The target is a CoA-binding domain-containing protein from Bacteroidota.

Target sequence: MMKKTLVLGASDNPARYSYLAIKKLVAHQHPVVAVGRKNTKVGDINIYKDHVAEGGIDTVTLYLNPKNQVEYYDYILNLKPKRIIFNPGTENDHLIAKAKENNIETIIGCTLVMLSTGQY

Starting nanobody, numbered sequentially along the chain: EVQLVESGGGVVQPGGSLRLSCAASGFTFSDYLESWVRQAPGKGPEWVSSIFGNGGNTEYADSVKGRFTISRDNSKNTLYLQMNSLRPEDTALYYCARELFADGDEPIKSSQGTLVTVSS

Predicted starting complex, target first:
Amino acid sequence: MMKKTLVLGASDNPARYSYLAIKKLVAHQHPVVAVGRKNTKVGDINIYKDHVAEGGIDTVTLYLNPKNQVEYYDYILNLKPKRIIFNPGTENDHLIAKAKENNIETIIGCTLVMLSTGQY
Amino acid sequence: EVQLVESGGGVVQPGGSLRLSCAASGFTFSDYLESWVRQAPGKGPEWVSSIFGNGGNTEYADSVKGRFTISRDNSKNTLYLQMNSLRPEDTALYYCARELFADGDEPIKSSQGTLVTVSS
Repeated sequence: MMKKTLVLGASDNPARYSYLAIKKLVAHQHPVVAVGRKNTKVGDINIYKDHVAEGGIDTVTLYLNPKNQVEYYDYILNLKPKRIIFNPGTENDHLIAKAKENNIETIIGCTLVMLSTGQY
Repeated sequence: EVQLVESGGGVVQPGGSLRLSCAASGFTFSDYLESWVRQAPGKGPEWVSSIFGNGGNTEYADSVKGRFTISRDNSKNTLYLQMNSLRPEDTALYYCARELFADGDEPIKSSQGTLVTVSS
């Protein structure tokens, strides 16, 4: 039903997938936490530069290439999400292995497609 | 090999209409966020519009809202931009781009573009 989602690599640029993901997650009534490279906003959703501490994250959806994920490994694992979605271009064998060691489901797929097809 | 080829540009009077096409090959067209970008003489690139999925996910720059319509035909692997009520400031080289999911990655752009000139 509702899956509280961290959008990691969030952007306020409407040409970016992460922008659209925030809008569609909200439209599908999922609570959204957004973390990116600057403090900004998409609609009513704040994007935070800092690694905000949020309880109850069900899903982390990644919009960062593997190089840019390195600084977030501990942050992601400490959130203890139920799952991590690796959108195209974000696949990261190291983080996938770490997630599996911590009993976190890993999905290689597209968040926007999962939302539009009812598979989220 | 990923290829994006535009057509449909030309010279038109203010208030006129044009439809641009972008033929895509080398990837699954329906899985990607596609964009139109334009570059006016002496200016940097300006994002115009984006579409994802079945056409319910569209965004427009404020300067073109209500006048331009982005669409796609997945059976023909073709992206369209219907441009109505054209103004001289719409004069530009128009090219299509396939956006990438990860923050920091550069979009795949067509190499040539199609020229739209709006003048009396």

All structures and binding outcomes here are computed predictions, not measurements.

## Mutant 1: E59Y+D103E

How should E59Y+D103E rank against the starting design? Below it, in predicted binding. The binder trades an acid for an aromatic ring at 59 and lengthens the acid at 103. Neither design can be placed reliably on the target, so contacts cannot explain the drop. The start remains the current lead.

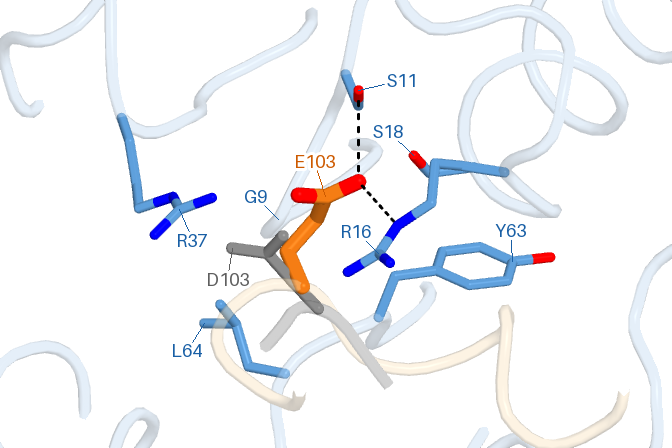
D103E near target R16, S18, R37 and Y63, with the old side chain gray, the new one orange and target residues blue. In every panel, a dashed line is a polar contact in that particular model; the discussion ignores those that don't recur across predictions.

## Mutant 2: L33K+D103Q

Does L33K+D103Q make the binder stick better? No, predicted binding worsens. A hydrophobic leucine becomes a charged lysine, and an acid becomes a neutral amide. With no dependable pose for either design, the cost cannot be traced to one substitution, and both are dropped.

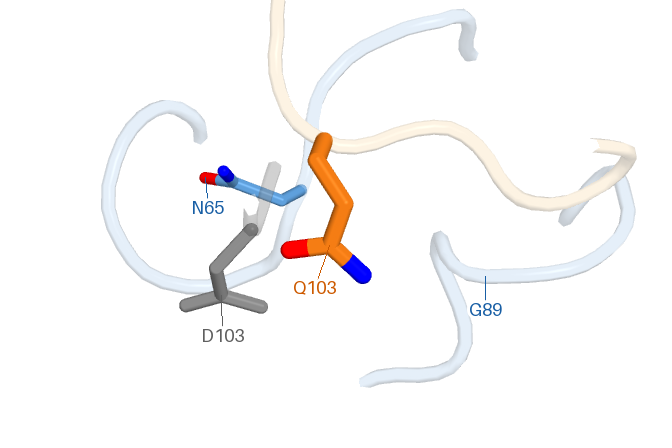
D103Q near target N65 and G89, with the old binder laid onto the new pose.

## Mutant 3: G104L

What does G104L do to binding? The prediction is essentially unaltered. A bulky leucine replaces a flexible glycine in the binder's third binding loop, but the pose stays uncertain and the current lead stands.

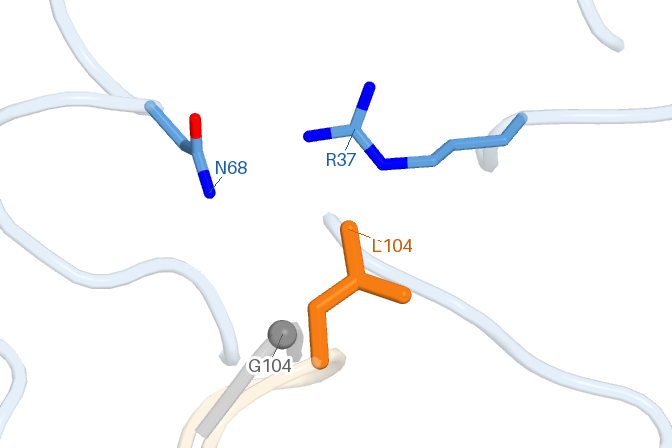
G104L beside target R37 and N68.

## Mutant 4: N57D

Which binds more strongly, N57D or the current lead? The mutant is predicted to be far stronger. A well-defined pose now appears, in which binder D57 rests against target L20 and K24 and forms a salt bridge with the lysine. Aspartate is nearly the same size as asparagine, so the gain probably comes from placing a negative charge beside this helix. N57D becomes the current lead.

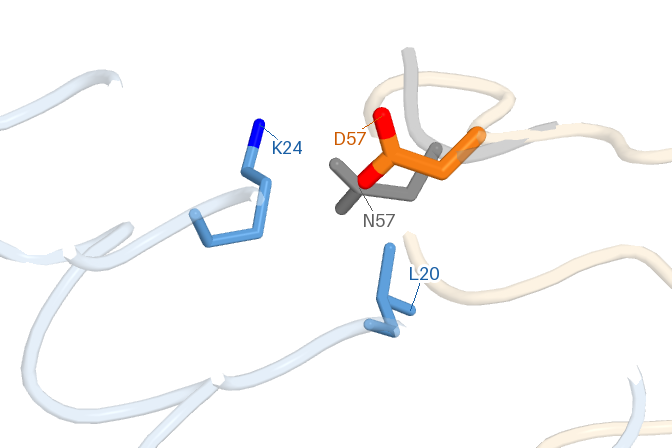
N57D with target L20 and K24.

## Mutant 5: L100Y+F101Y

Is L100Y+F101Y likely to make the binder stickier? No, it is predicted to be much less sticky. Binder L100 makes a backbone hydrogen bond to target R16, whereas Y100 only grazes R16 and Y17. Binder F101 nestles among target Y17, Y63, N87, P88 and C110, and Y101 loses Y63 and N87. This largely nonpolar pocket may not suit a hydroxyl, though either substitution could be responsible. Neither is kept.

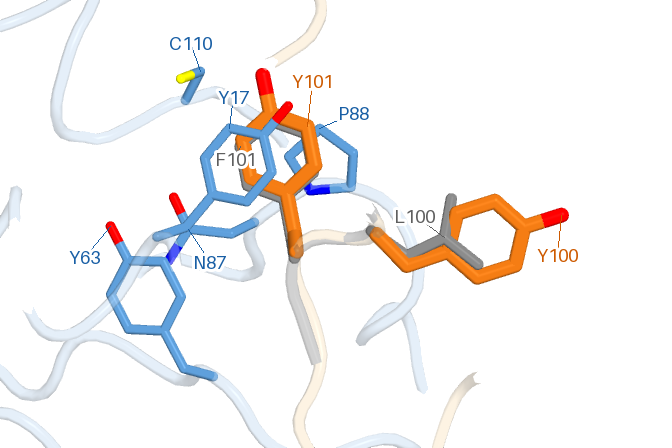
L100Y+F101Y with target Y17, Y63, N87, P88 and C110.

## Mutant 6: L33F+F52M

Where does L33F+F52M rank against the current lead? Far below it, by prediction. In the current lead, binder L33 lies against target R16 and Y17, while binder F52 covers target Y17, L20 and L112. The mutant has no reliable pose and is set aside. Both replacements are hydrophobic, which suggests that shape matters around target Y17 as well as greasiness.

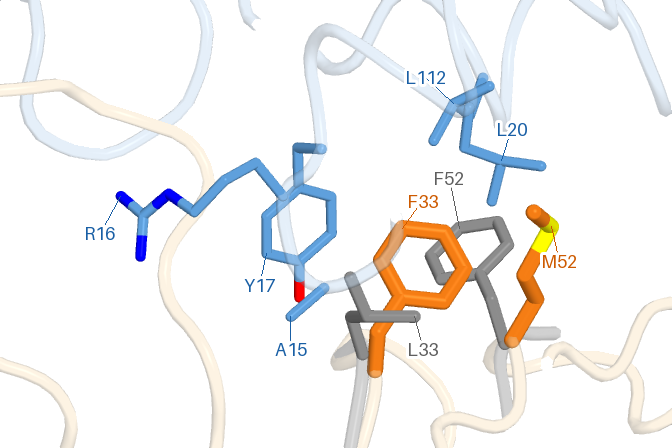
L33F+F52M laid onto the earlier design's pose, near target R16, Y17, L20 and L112.

## Mutant 7: E99I+F101L

Does E99I+F101L improve the binder's hold? No, modelled binding is much worse. Binder E99 forms a salt bridge with target R16 and touches Y17, and isoleucine cannot supply that charge. Leucine at 101 removes the ring that fills the pocket beside target P88. Either loss could matter, but the mutant's pose is too uncertain to tell. The current lead stays.

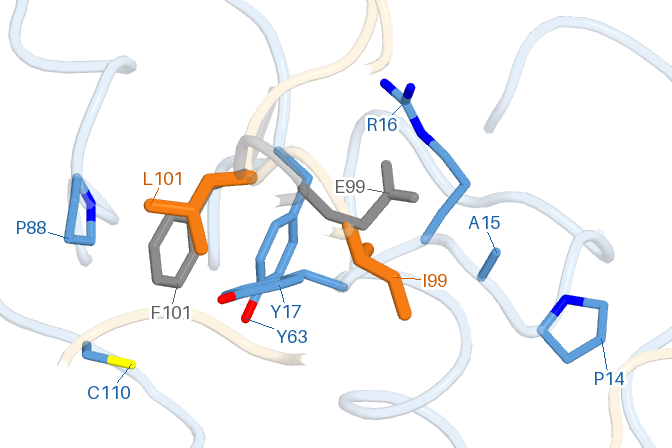
E99I+F101L with target R16, Y17, Y63, P88 and C110.

## Mutant 8: A102T+G104N

What is the consequence of A102T+G104N? Greatly reduced predicted binding. Binder A102 touches target L64 and N65 and makes a backbone hydrogen bond to R16. T102 adds contact with target Y63 but loses that bond, and binder N104 only brushes target N65 and N68.

Elsewhere, binder L100 loses its bond to target R16, and binder D103 its salt bridge with target R37. The larger side chains seem to shift the loop, and neither is retained.

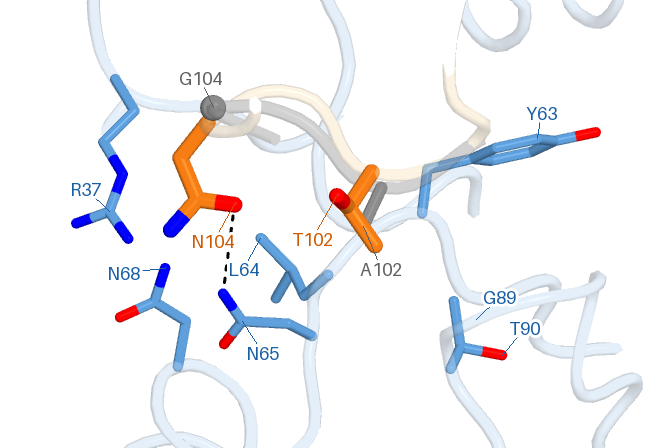
A102T+G104N with target R37, Y63, L64, N65 and N68.

## Mutant 9: L100A+D103E

Which holds the target more strongly, L100A+D103E or the current lead? The mutant, according to the prediction. Binder A100 keeps the backbone hydrogen bond to target R16, so that bond needs no leucine. Binder E103 exchanges the aspartate's salt bridge with target R37 for one with R16, gains a hydrogen bond to S18 and contact with G9, and preserves the backbone pairing with Y63.

The longer acid's reach plausibly helps, although the substitutions are not tested separately. Both join N57D in the current lead.

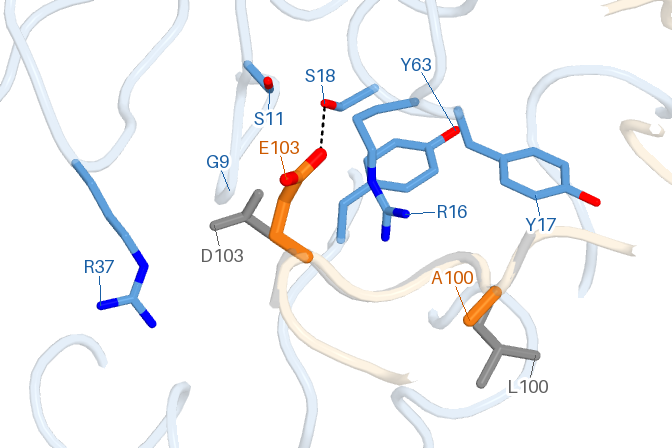
L100A+D103E with target G9, R16, S18, R37 and Y63.

## Mutant 10: G104L+I108E

Is G104L+I108E likely to be stickier? No, it is expected to be far less sticky. Binder position 104 only skims target R16 before and after, and 108 has no lasting target contact, so the contacts do not explain the result. The neutral showing of G104L alone casts suspicion on I108E, but that was in a different background. Both are discarded.

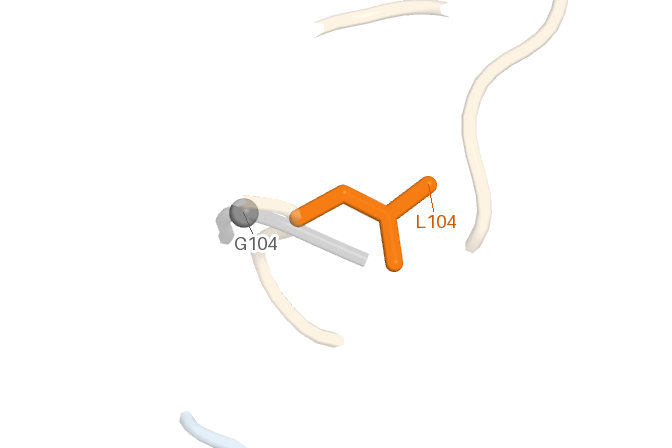
G104L, with no target residue close enough to be drawn.

## Mutant 11: L33D

How should L33D be ranked? Far below the current lead in computed binding. Binder D33 keeps the backbone hydrogen bond and contact with target Y17, but no longer lies against R16, and binder F101 loses touch with target N87. An acid near an arginine might look attractive, yet no salt bridge forms. The site appears to prefer leucine's nonpolar surface, and L33 stays.

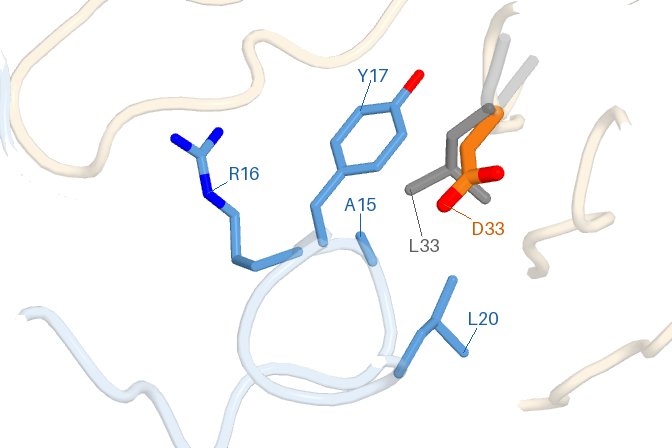
L33D with target A15, R16, Y17 and L20.

## Mutant 12: E34M+G104S

Does E34M+G104S make the binder stick better? Yes, predicted binding improves. Where binder G104 only grazes target R16, S104 hydrogen bonds to target N65 and N68. Binder E103 and D105 also gain backbone hydrogen bonds to target R16, and E103 now reaches target S11.

A small hydroxyl seems well matched to the two asparagines. Binder position 34 has no stable target contact either way, though an indirect contribution remains possible. Both substitutions enter the current lead.

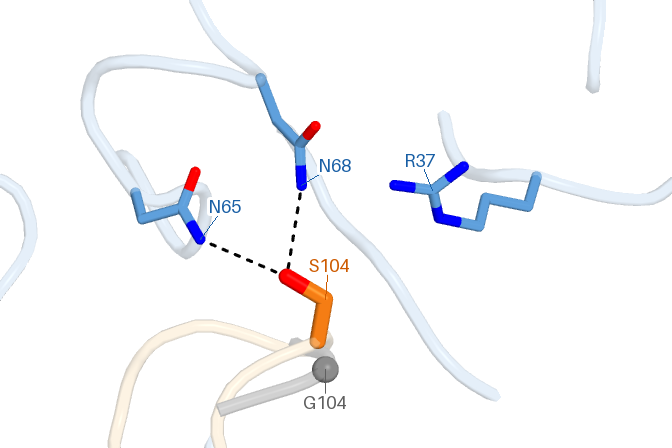
G104S with target R37, N65 and N68.

## Mutant 13: E59Y+F101K

What effect does E59Y+F101K have? Sharply reduced predicted binding. Binder E59 lies against target P14 and Y19 and forms a salt bridge with K23, which tyrosine cannot reproduce. Lysine at 101 would bring a charge into the phenylalanine's largely nonpolar pocket. Both explanations are inferences, since the mutant cannot be placed with confidence. The current lead is unchanged.

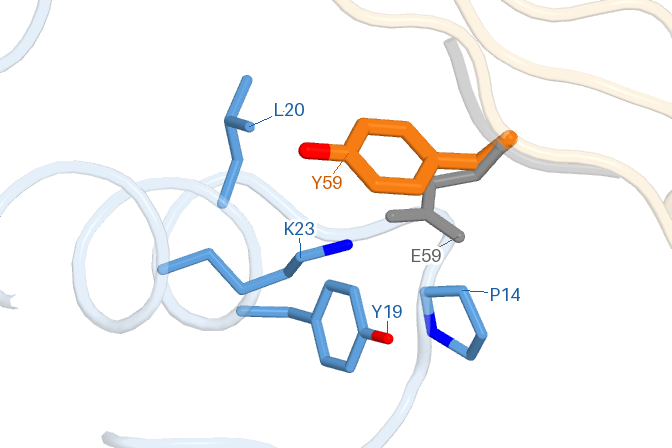
E59Y laid onto the earlier design's pose, near target P14, Y19, L20 and K23.

## Mutant 14: L33W

Which binds more strongly, L33W or the current lead? The current lead, by a wide predicted margin. Binder W33 keeps the backbone hydrogen bond to target Y17 and spreads onto P14, A15 and L20, but gives up leucine's contact with R16. Binder E103 also loses target S11. Touching more residues apparently does not make up for a poorer fit around the arginine, so leucine is retained.

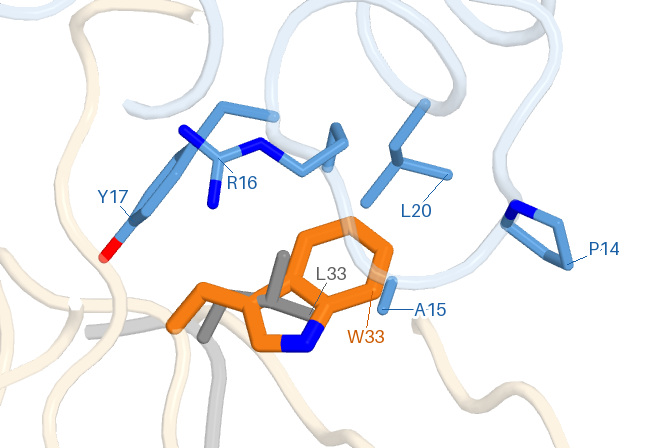
L33W with target P14, A15, R16, Y17 and L20.

## Mutant 15: L33V+S35A

Is L33V+S35A likely to tighten binding? No, it is predicted to loosen it greatly. The shorter binder V33 holds on to target Y17 but loses R16, as aspartate and tryptophan do. Binder A35 loses serine's faint touch on target A15, and binder D57 slips off target L20. The recurring loss at R16 points toward L33V without clearing S35A. Neither is carried forward.

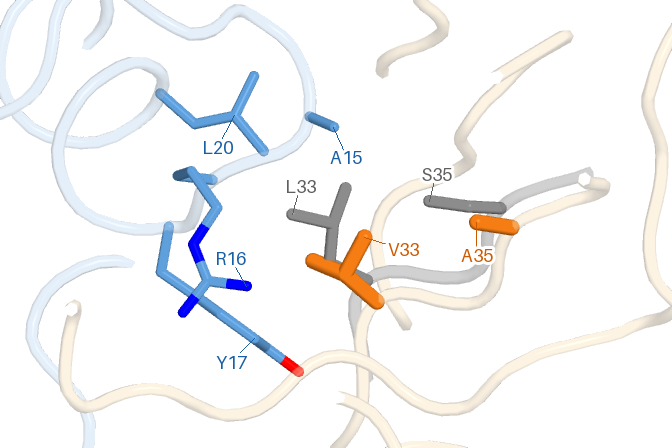
L33V+S35A with target A15, R16, Y17 and L20.

## Mutant 16: E59V+P107W

Where does E59V+P107W stand against the current lead? Far below it in modelled binding. Valine removes the binder acid that pairs with target K23. Binder P107 hardly meets target R16, but replacing a rigid proline with tryptophan could reshape the loop. With no trustworthy pose for the mutant, the cause stays open, and both are dropped.

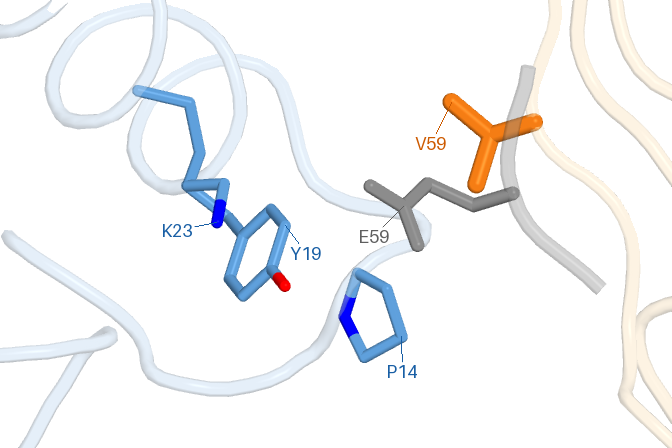
E59V with target P14, Y19 and K23.

## Mutant 17: E59V+F101V

Does E59V+F101V help the binder stick? No, computed binding is far worse. Binder V59 loses target Y19 and the K23 salt bridge, keeping only a glancing contact with P14. Binder V101 still occupies its pocket but falls short of target C110, and binder L33 loses target R16. Lost charge pairing and a less filled pocket may both contribute. The current lead holds.

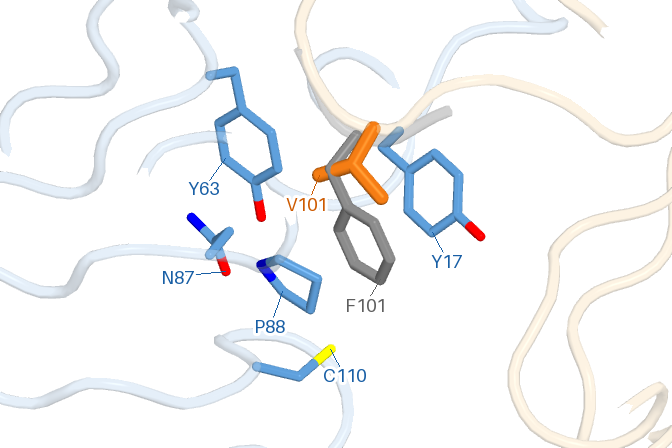
F101V with target Y17, Y63, N87, P88 and C110.

## Mutant 18: A102L+E103T

What does A102L+E103T mean for binding? A large predicted reduction. Binder A102 sits close against target L64 and N65, where leucine may not fit. Threonine at 103 lacks the length and charge behind glutamate's salt bridge with target R16. The mutant's pose is unresolved, so these reasons are tentative, and neither substitution is kept.

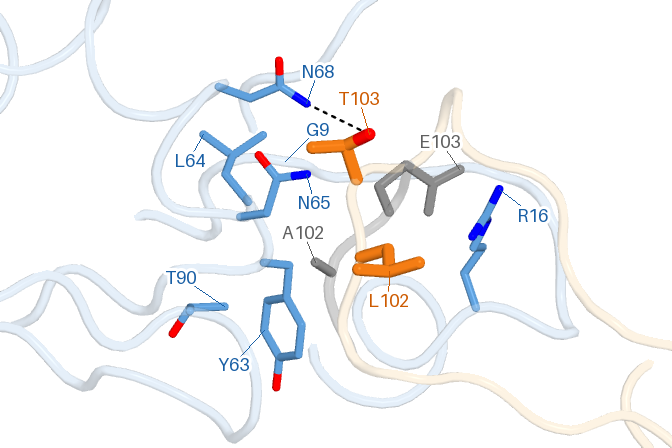
A102L+E103T with target R16, Y63, L64 and N65.

## The resulting design

The best design is mutant 12, which carries E34M+N57D+L100A+D103E+G104S relative to the start. It is predicted to bind far better than the start, with a confidently modelled interface.

Final sequence: EVQLVESGGGVVQPGGSLRLSCAASGFTFSDYLMSWVRQAPGKGPEWVSSIFGNGGDTEYADSVKGRFTISRDNSKNTLYLQMNSLRPEDTALYYCAREAFAESDEPIKSSQGTLVTVSS

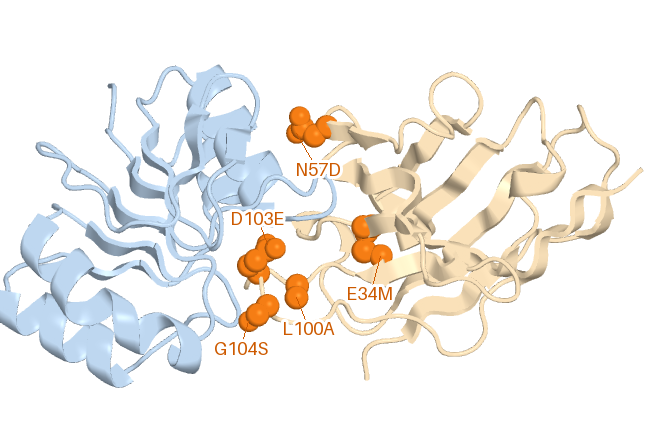
The whole final complex, with the target pale blue, the binder pale orange and side chains that differ from the start as orange spheres.

## What the target wants

The predictions favor a binder that surrounds target R16. Binder E99 and E103 form salt bridges with it, while A100, A102, E103 and D105 add backbone hydrogen bonds. The favored loop has alanines at 100 and 102, and a small polar serine at 104 facing target N65 and N68.

They also favor closely fitted hydrophobic side chains around target Y17: leucine at binder 33, phenylalanine at 52, and phenylalanine at 101 in the pocket lined by target Y63, N87, P88 and C110. Binder W47, never varied, covers target P14 and A15. Along the target helix, acids at binder 57 and 59 pair with target K24 and K23, respectively.

The predictions argue against removing those acids, resizing or charging binder L33, replacing F101, or adding bulk at 100 and 102. The evidence is firmest for D57 and L33, which single substitutions isolate; the other preferences rest on paired substitutions and modelled contacts.